# An antibody Fv against a DUF3168 protein

An arginine in a surface loop of the target, a DUF3168 domain-containing protein, sits among aromatic rings from both chains of the starting antibody. Charged loop residues and neighbouring helices complete the site.

Target sequence: MTLNEISLYKAKILSGIFQSEMIAGYLLGDSYHAETAKEDLNYIHVFPYLHIPDPAAEAKPYLCVEVDIPRTLNLVYKDMKVMVWAYCPQSIMDRAGKDQAATLPDLIADAADTLLNGSIEFGIGKLKLESVSYFTPSEGFYGKQLTYKCLEFDTWKTDEAVSV

Starting design: VH: QVQLQETGGGLVQPGGSMKISCVTSGFKLSLRRMSWVRQSPGKGLEWVAEISPLMLGSTTYYAPSVKGRFTVSRDDSQNMVYLQMNNLRAEDTGIYYCAQESFYDYGLIYWGQGTTVTVSS VL: DIVLTQTPLTLPVSPGQRATISCRASQSLLKSGTNFLNWYQQKPGQPPKLLVHAASTLESGVPARFSGSGSGTDFTLTIHPVEPEDFATYYCQQSYSVLLTFGGGTKLEIK

Folding the sequences together gives this model.
Amino acid sequence: MTLNEISLYKAKILSGIFQSEMIAGYLLGDSYHAETAKEDLNYIHVFPYLHIPDPAAEAKPYLCVEVDIPRTLNLVYKDMKVMVWAYCPQSIMDRAGKDQAATLPDLIADAADTLLNGSIEFGIGKLKLESVSYFTPSEGFYGKQLTYKCLEFDTWKTDEAVSV
Amino acid sequence: QVQLQETGGGLVQPGGSMKISCVTSGFKLSLRRMSWVRQSPGKGLEWVAEISPLMLGSTTYYAPSVKGRFTVSRDDSQNMVYLQMNNLRAEDTGIYYCAQESFYDYGLIYWGQGTTVTVSS
Amino acid sequence: DIVLTQTPLTLPVSPGQRATISCRASQSLLKSGTNFLNWYQQKPGQPPKLLVHAASTLESGVPARFSGSGSGTDFTLTIHPVEPEDFATYYCQQSYSVLLTFGGGTKLEIK
């Protein structure tokens, strides 16, 4: 496994995020346009690392993604994890979701989970939601952290037959 | 672009039933909350019903004036939203609009041209 | 069950003047720093058109002569200068509750 694989997997996940109308809709609102979504989201709302938000910046929601590669041991493969953070300033927590008693980060997290949970599309095995927890990147910002385990990535073999 | 077109209005007797439809295009209906809003000379604009996206459970909400009598539904594969109206009353008379709601709770961003429902004997 | 009261019911103005339309809510529409009050314009024979959301944010393509202000229970739509195409009926609407409600409307007329 090379470090190039981290960037490849992260790029595939980010591509899925940019193409998700539900995720892009909650991040951009009704200014969402499929033709410009990547440009409007990338390094503005969506980051390939945990972005520490600037409290002086315009209030907006964020979605951050990281791929965590375990230490490689000769005897045991470690779990590869995908971490997702959905958060926003307190002032916009109630911007959406009144009909479901949900905050804006909850809706973004639900949309991200719809994209990721159970998916095999990103070339890193089958993603399974491991945990959802309360998250604060800094004072005045609130949201959720999602952690996904990469089931088929942890083993060389799948449920399909392999040659011995 | 986004287009909404209501059909199925007309004349109906008090106590009768009617189903009106909204044909949608220019957006993915399965991802959007949709509303019905009616307008009458005596009452102005009145929100009637909402249906949430399938991925959010297709939950429905109704104004008190129509709850128990009206049913909103969707067929995302046909790009259709429906309003089934039962036990109609004279005060249900008006123009019925289909509207696309904001992704946020910021109101109704696109509206159809409306279809007229007249409840009269 | 949030009641919105608009004043005046009819507002005669001449083109070039300032028009001020008021909307008062029966309870606060402020939640976590956002006011869930929206404004619509409706011309005869047309559906309503969203102009302003969250009390003060103009929709794309809405002229800068429109502005929304206010917070909590008291909200204002201002048009300055009024243009001939602005003669229409204006509605406020709350999206704070799942049960959406509209104001009674204000008809902007040529003086």

All structures and changes in binding described here are predicted, not measured. Antibody residues are marked heavy or light and numbered sequentially along each chain. Each round mutates the incumbent, the best design so far.

## Around the target's Asp30 and Asp94

Problem 1. Heavy Arg32 in CDR-H1 forms a salt bridge with target Asp30. Does R32N undermine what the incumbent does well?

Solution. Yes, predicted binding falls sharply, and no reliable pose emerges. Losing arginine's charge and reach may contribute.

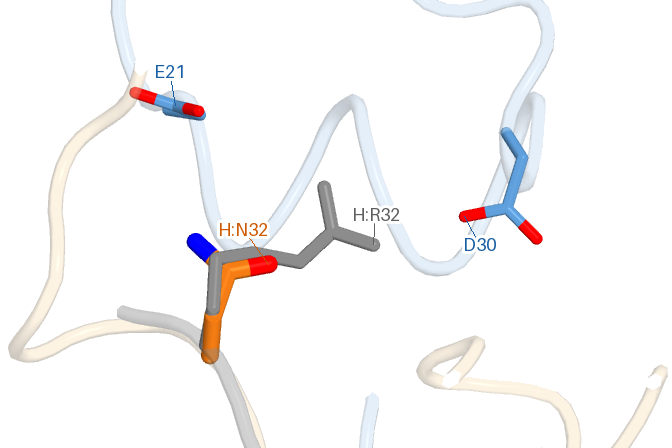
Heavy R32N is overlaid on the earlier pose, with the old side chain gray, the new one orange, and target Glu21 and Asp30 blue. In every panel, a dashed line is a polar contact in that particular model; a bond that most other predictions lack is treated as absent in the text.

Problem 2. Heavy Leu31 touches target Glu21 and Met22, heavy Glu50 lies near the like-charged target Asp99, and heavy Phe103 covers target Gly25, Tyr26 and Gly29. Light Phe36 meets target Asp94 and Arg95. Classify heavy L31F, E50V and F103K with light F36Y: enhancing, neutral or detrimental?

Solution. Strongly detrimental to predicted affinity. The pose is uncertain. Lysine may suit the ring's resting place poorly, but no mutation is isolated.

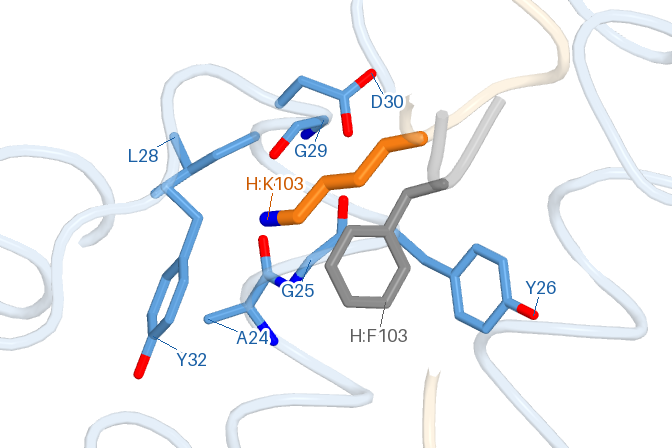
Heavy F103K is overlaid on the earlier pose near target Gly25, Tyr26 and Gly29.

Problem 3. Heavy Tyr104 hydrogen-bonds to the target backbone at Tyr26, Leu27 and Gly29, and light Ser95's backbone bonds to target Lys98. Tell me whether heavy L31H, F103S and Y104F with light S95M leave binding better or worse.

Solution. Far worse, by prediction, with no dependable pose. Removing Phe103's ring and Tyr104's hydroxyl from the heavy chain are both plausible causes.

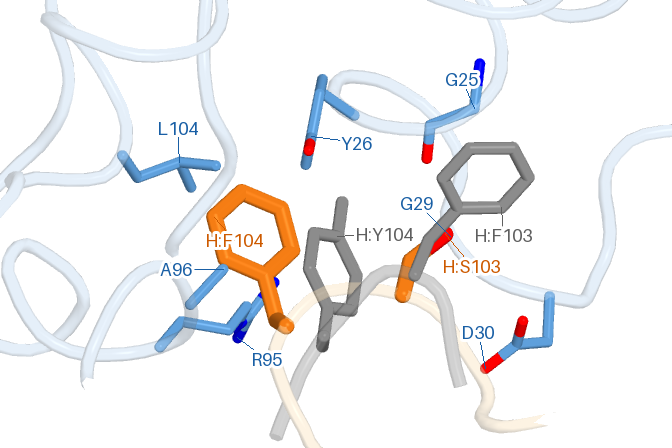
Heavy Y104F and F103S are overlaid on the earlier pose near target Tyr26, Gly29 and Arg95.

Problem 4. Light Lys31 in CDR-L1 rests against target Asp94. Does K31L undermine the incumbent?

Solution. Yes, computed binding is much weaker, and the placement is unclear. A hydrophobic leucine probably suits this acidic neighbour less than lysine does.

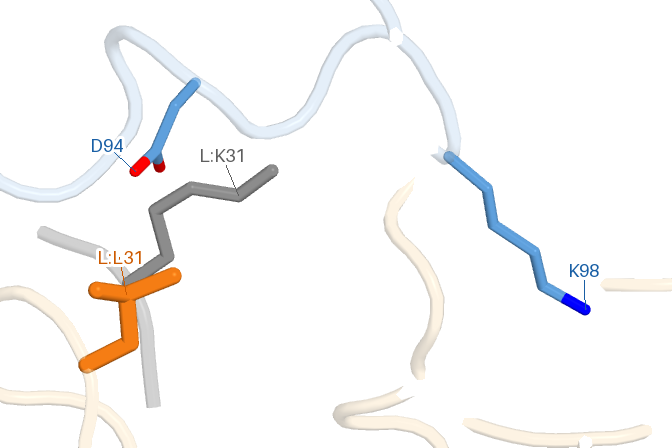
Light K31L appears with target Asp94 and Lys98.

## Along the target's Arg95 loop

Problem 5. Heavy Asp105 hydrogen-bonds to the target backbone at Gly97 and Lys98, while light Tyr96 grazes that lysine. Classify heavy F103L and D105K with light F36Y and Y96V: enhancing, neutral or detrimental?

Solution. Highly detrimental in the model, which finds no convincing pose. Reversing the aspartate's charge could spoil its backbone bonds, although the other mutations may share the blame.

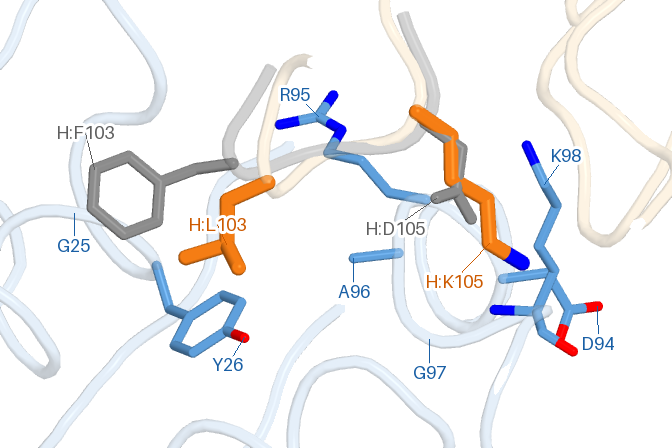
Heavy F103L and D105K are overlaid on the earlier pose near target Tyr26, Gly97 and Lys98.

Problem 6. Heavy Tyr106 lies against target Arg95 and hydrogen-bonds to it, and heavy Leu56 brushes target Tyr26 and Gln100. Tell me whether heavy R32H, E50H, L56Q and Y106E leave binding better or worse.

Solution. Predicted binding is far worse, and the pose is unresolved. Losing the tyrosine ring may matter, as may replacing heavy Arg32 again.

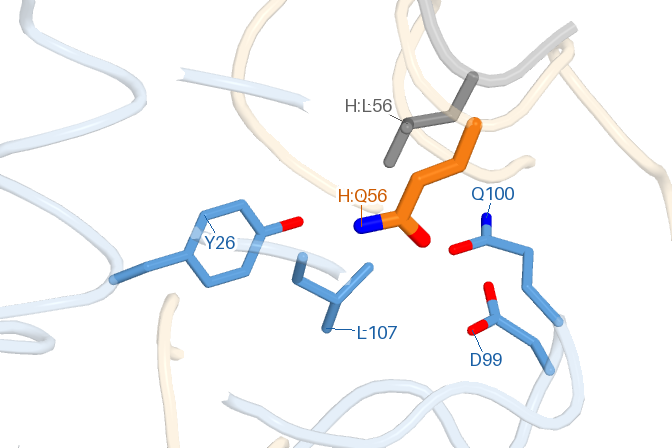
Heavy L56Q is overlaid on the earlier pose near target Tyr26, Gln100 and Leu107.

Problem 7. Heavy Glu101 in CDR-H3 makes no consistent contact with the target. Does E101Q undermine the incumbent?

Solution. Yes, expected binding drops steeply, with no trustworthy pose. The contacts do not explain this, and the starting design remains the incumbent.

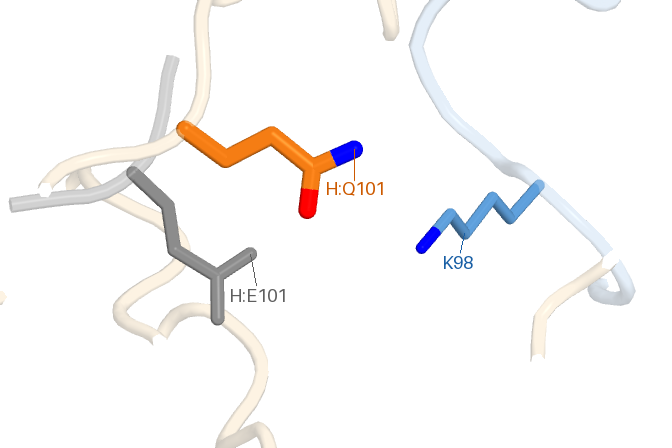
Heavy E101Q appears with target Lys98.

## From the target's Glu21 helix to its Lys98

Problem 8. Heavy Leu31 touches target Glu21 and Met22. Light Gly33 skims target Ser91, light Tyr96 grazes target Lys98, and light Ser97's backbone bonds to that lysine. Classify heavy L31N with light G33E, Y96T and S97N: enhancing, neutral or detrimental?

Solution. Strongly enhancing, by prediction, and all four mutations enter the incumbent. Heavy Asn31 keeps the packing and adds a hydrogen bond to target Glu21. Light Glu33 settles against target Ser91, while light Thr96 and Asn97 only brush target Lys98.

Elsewhere, heavy Glu50 gains a salt bridge to target Lys98 and heavy Phe103 reaches target Glu21, though heavy Arg32 loses its bridge. Better polar pairing may explain the gain, but no single mutation can claim it.

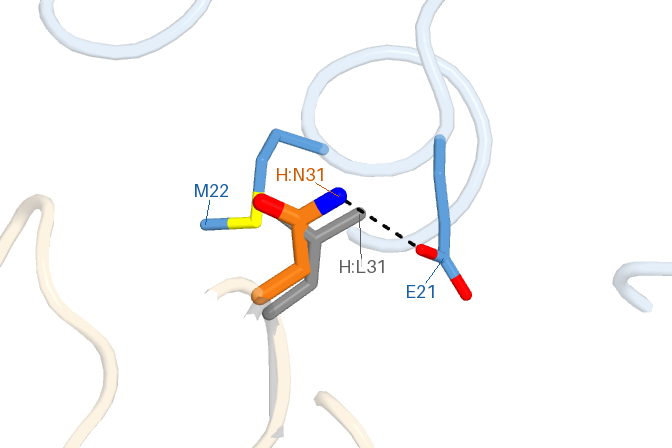
Heavy L31N appears with target Glu21 and Met22.

Problem 9. Light Phe36 leans on target Asp94 and Arg95. Tell me whether F36L leaves binding better or worse than the new incumbent's.

Solution. Worse, as modelled. Leucine keeps no lasting contact, suggesting that the ring supplies useful reach and a flat face for the arginine.

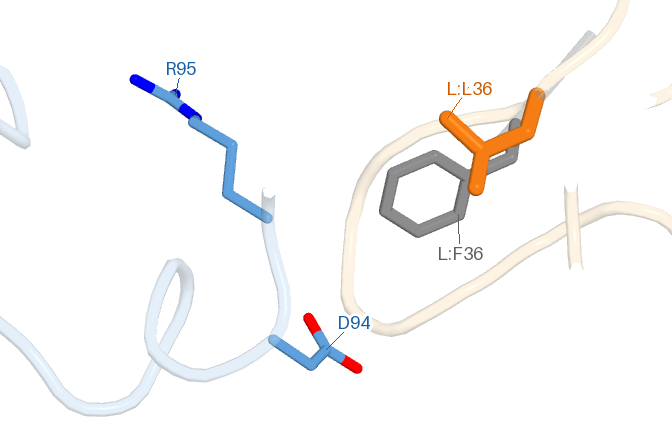
Light F36L appears with target Asp94 and Arg95.

Problem 10. Target Lys98 now forms a salt bridge with heavy Glu101, lies against heavy Asp105 and grazes light Ser95. Heavy Lys28 skims target Glu21. Do heavy K28R, E101W and D105W with light S95Y undermine the incumbent?

Solution. Yes, predicted binding suffers badly, and no clear pose forms. Bulky rings replacing acids probably crowd the loop and deprive its lysine of partners.

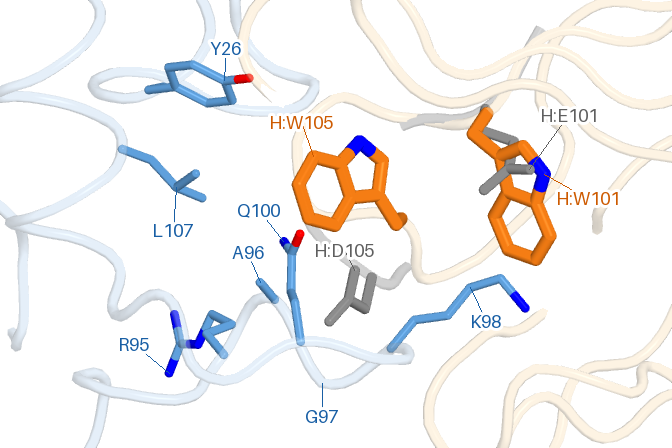
Heavy D105W and E101W appear with target Arg95, Gly97 and Lys98.

Problem 11. Heavy Pro53 in CDR-H2 only just reaches target Met22. Classify P53L: enhancing, neutral or detrimental?

Solution. Neutral for computed affinity, so proline stays. Leucine packs against the methionine, heavy Ser52 bonds to target Asp99, and light Ser32 meets target Ser91. Added contacts need not bring a net gain.

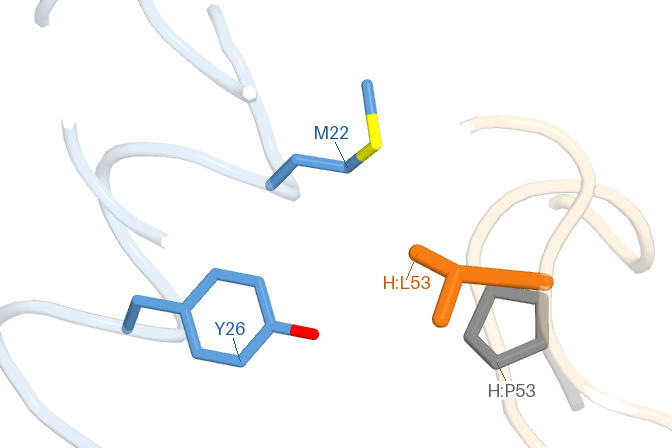
Heavy P53L appears with target Met22 and Tyr26.

## CDR-H3 between helix and loop

Problem 12. Heavy Ser102 hydrogen-bonds to target Asp30, heavy Tyr104 and Asp105 bond to target backbone, and light Ser95 skims target Lys98. Tell me whether heavy S102A, Y104F and D105L with light S95T leave binding better or worse.

Solution. Much worse in the prediction, without a credible pose. Each heavy mutation removes a hydrogen-bonding group, which is likely costly in combination.

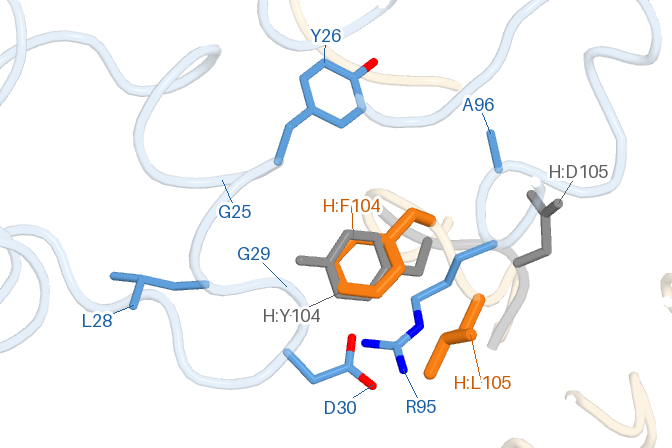
Heavy Y104F and D105L appear with target Tyr26, Asp30 and Arg95.

Problem 13. Heavy Arg33 forms a salt bridge with target Asp99, and heavy Tyr104 nestles among target Tyr26, Leu28, Gly29, Arg95 and Leu104. Do heavy K28R, R33N and Y104L with light F36L undermine the incumbent?

Solution. Yes, modelled binding is far weaker. Heavy Asn33 and light Leu36 disengage, heavy Leu104 touches only target Gly29 and Ala96, and heavy Asp105 loses its backbone bond to target Arg95. New light-chain contacts apparently cannot compensate. Only light F36L has proved costly alone, in round 9.

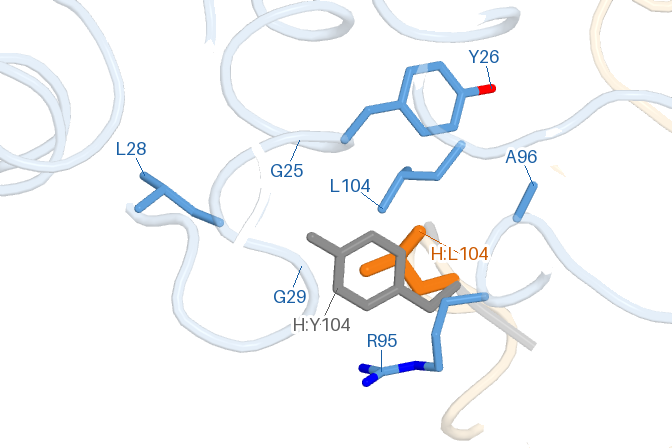
Heavy Y104L appears with target Tyr26, Gly29 and Ala96.

Problem 14. Heavy Phe103 lies across target Glu21, Gly25 and Tyr26. Classify F103W: enhancing, neutral or detrimental?

Solution. Enhancing for predicted affinity, so it joins the incumbent. Tryptophan keeps those contacts, adds target Met22 and Gly29, and bonds through its backbone to target Asp30. Heavy Arg32 regains its salt bridge. The glycines, lacking side chains, probably leave room for the broader ring.

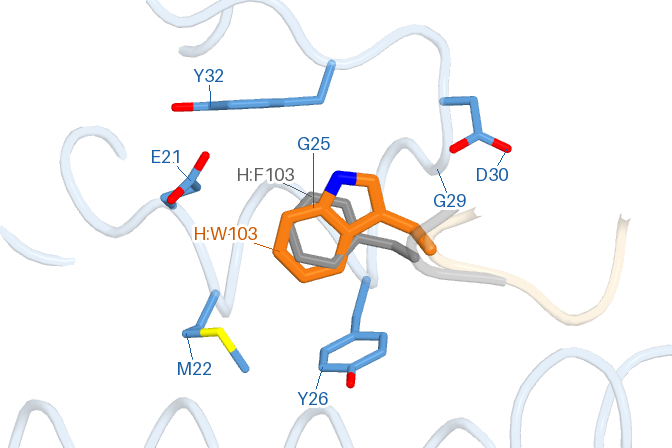
Heavy F103W appears with target Met22, Gly25, Tyr26 and Gly29.

Problem 15. Heavy Asp105 bonds to the target backbone at Arg95, Gly97 and Lys98. Tell me whether D105E leaves binding better or worse.

Solution. Worse, as computed, so aspartate stays. Glutamate keeps the bonds to target Gly97 and Lys98, but loses that to Arg95 and approaches the acidic Asp99. Heavy Arg32's bridge also disappears. One extra methylene seems too long for this loop.

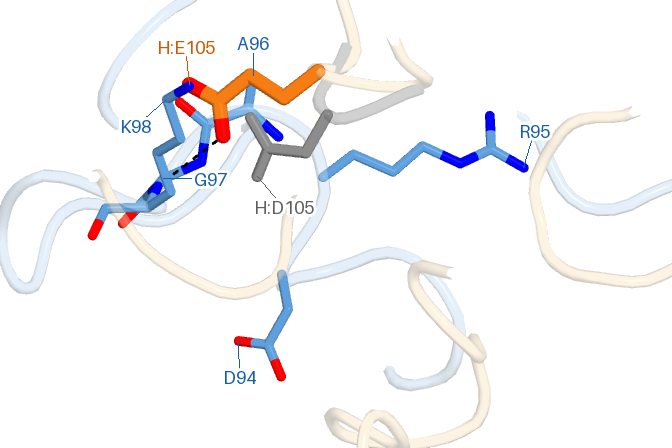
Heavy D105E appears with target Arg95, Gly97 and Lys98.

## The whole interface

The best design comes from round 14. It carries heavy L31N and F103W with light G33E, Y96T and S97N, and is predicted to bind far better than the starting design.

Final design: VH: QVQLQETGGGLVQPGGSMKISCVTSGFKLSNRRMSWVRQSPGKGLEWVAEISPLMLGSTTYYAPSVKGRFTVSRDDSQNMVYLQMNNLRAEDTGIYYCAQESWYDYGLIYWGQGTTVTVSS VL: DIVLTQTPLTLPVSPGQRATISCRASQSLLKSETNFLNWYQQKPGQPPKLLVHAASTLESGVPARFSGSGSGTDFTLTIHPVEPEDFATYYCQQSTNVLLTFGGGTKLEIK

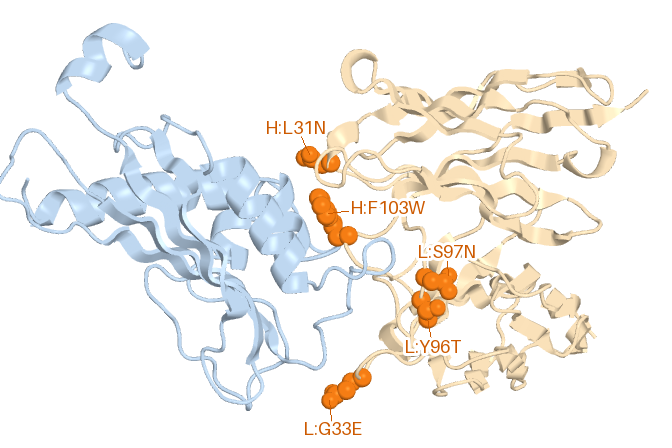
The final complex shows the target in pale blue, the antibody in pale orange, and side chains differing from the start as orange spheres.

The predictions favor an interface centred on CDR-H3: a broad aromatic at heavy 103 over the target's glycines, tyrosine at heavy 104 bonding to backbone, and a short acid at heavy 105 against the Arg95 loop. Around it, they favor a ring at light 36, positive charges at heavy 32 and light 31 facing target aspartates, and glutamate at heavy 101 near target Lys98. Heavy Asn31 and Arg33 also look well suited, though the evidence comes only from combined mutations.

The predictions argue against shrinking the central rings, stripping hydrogen-bonding groups from CDR-H3, neutralizing those charges, or lengthening heavy Asp105.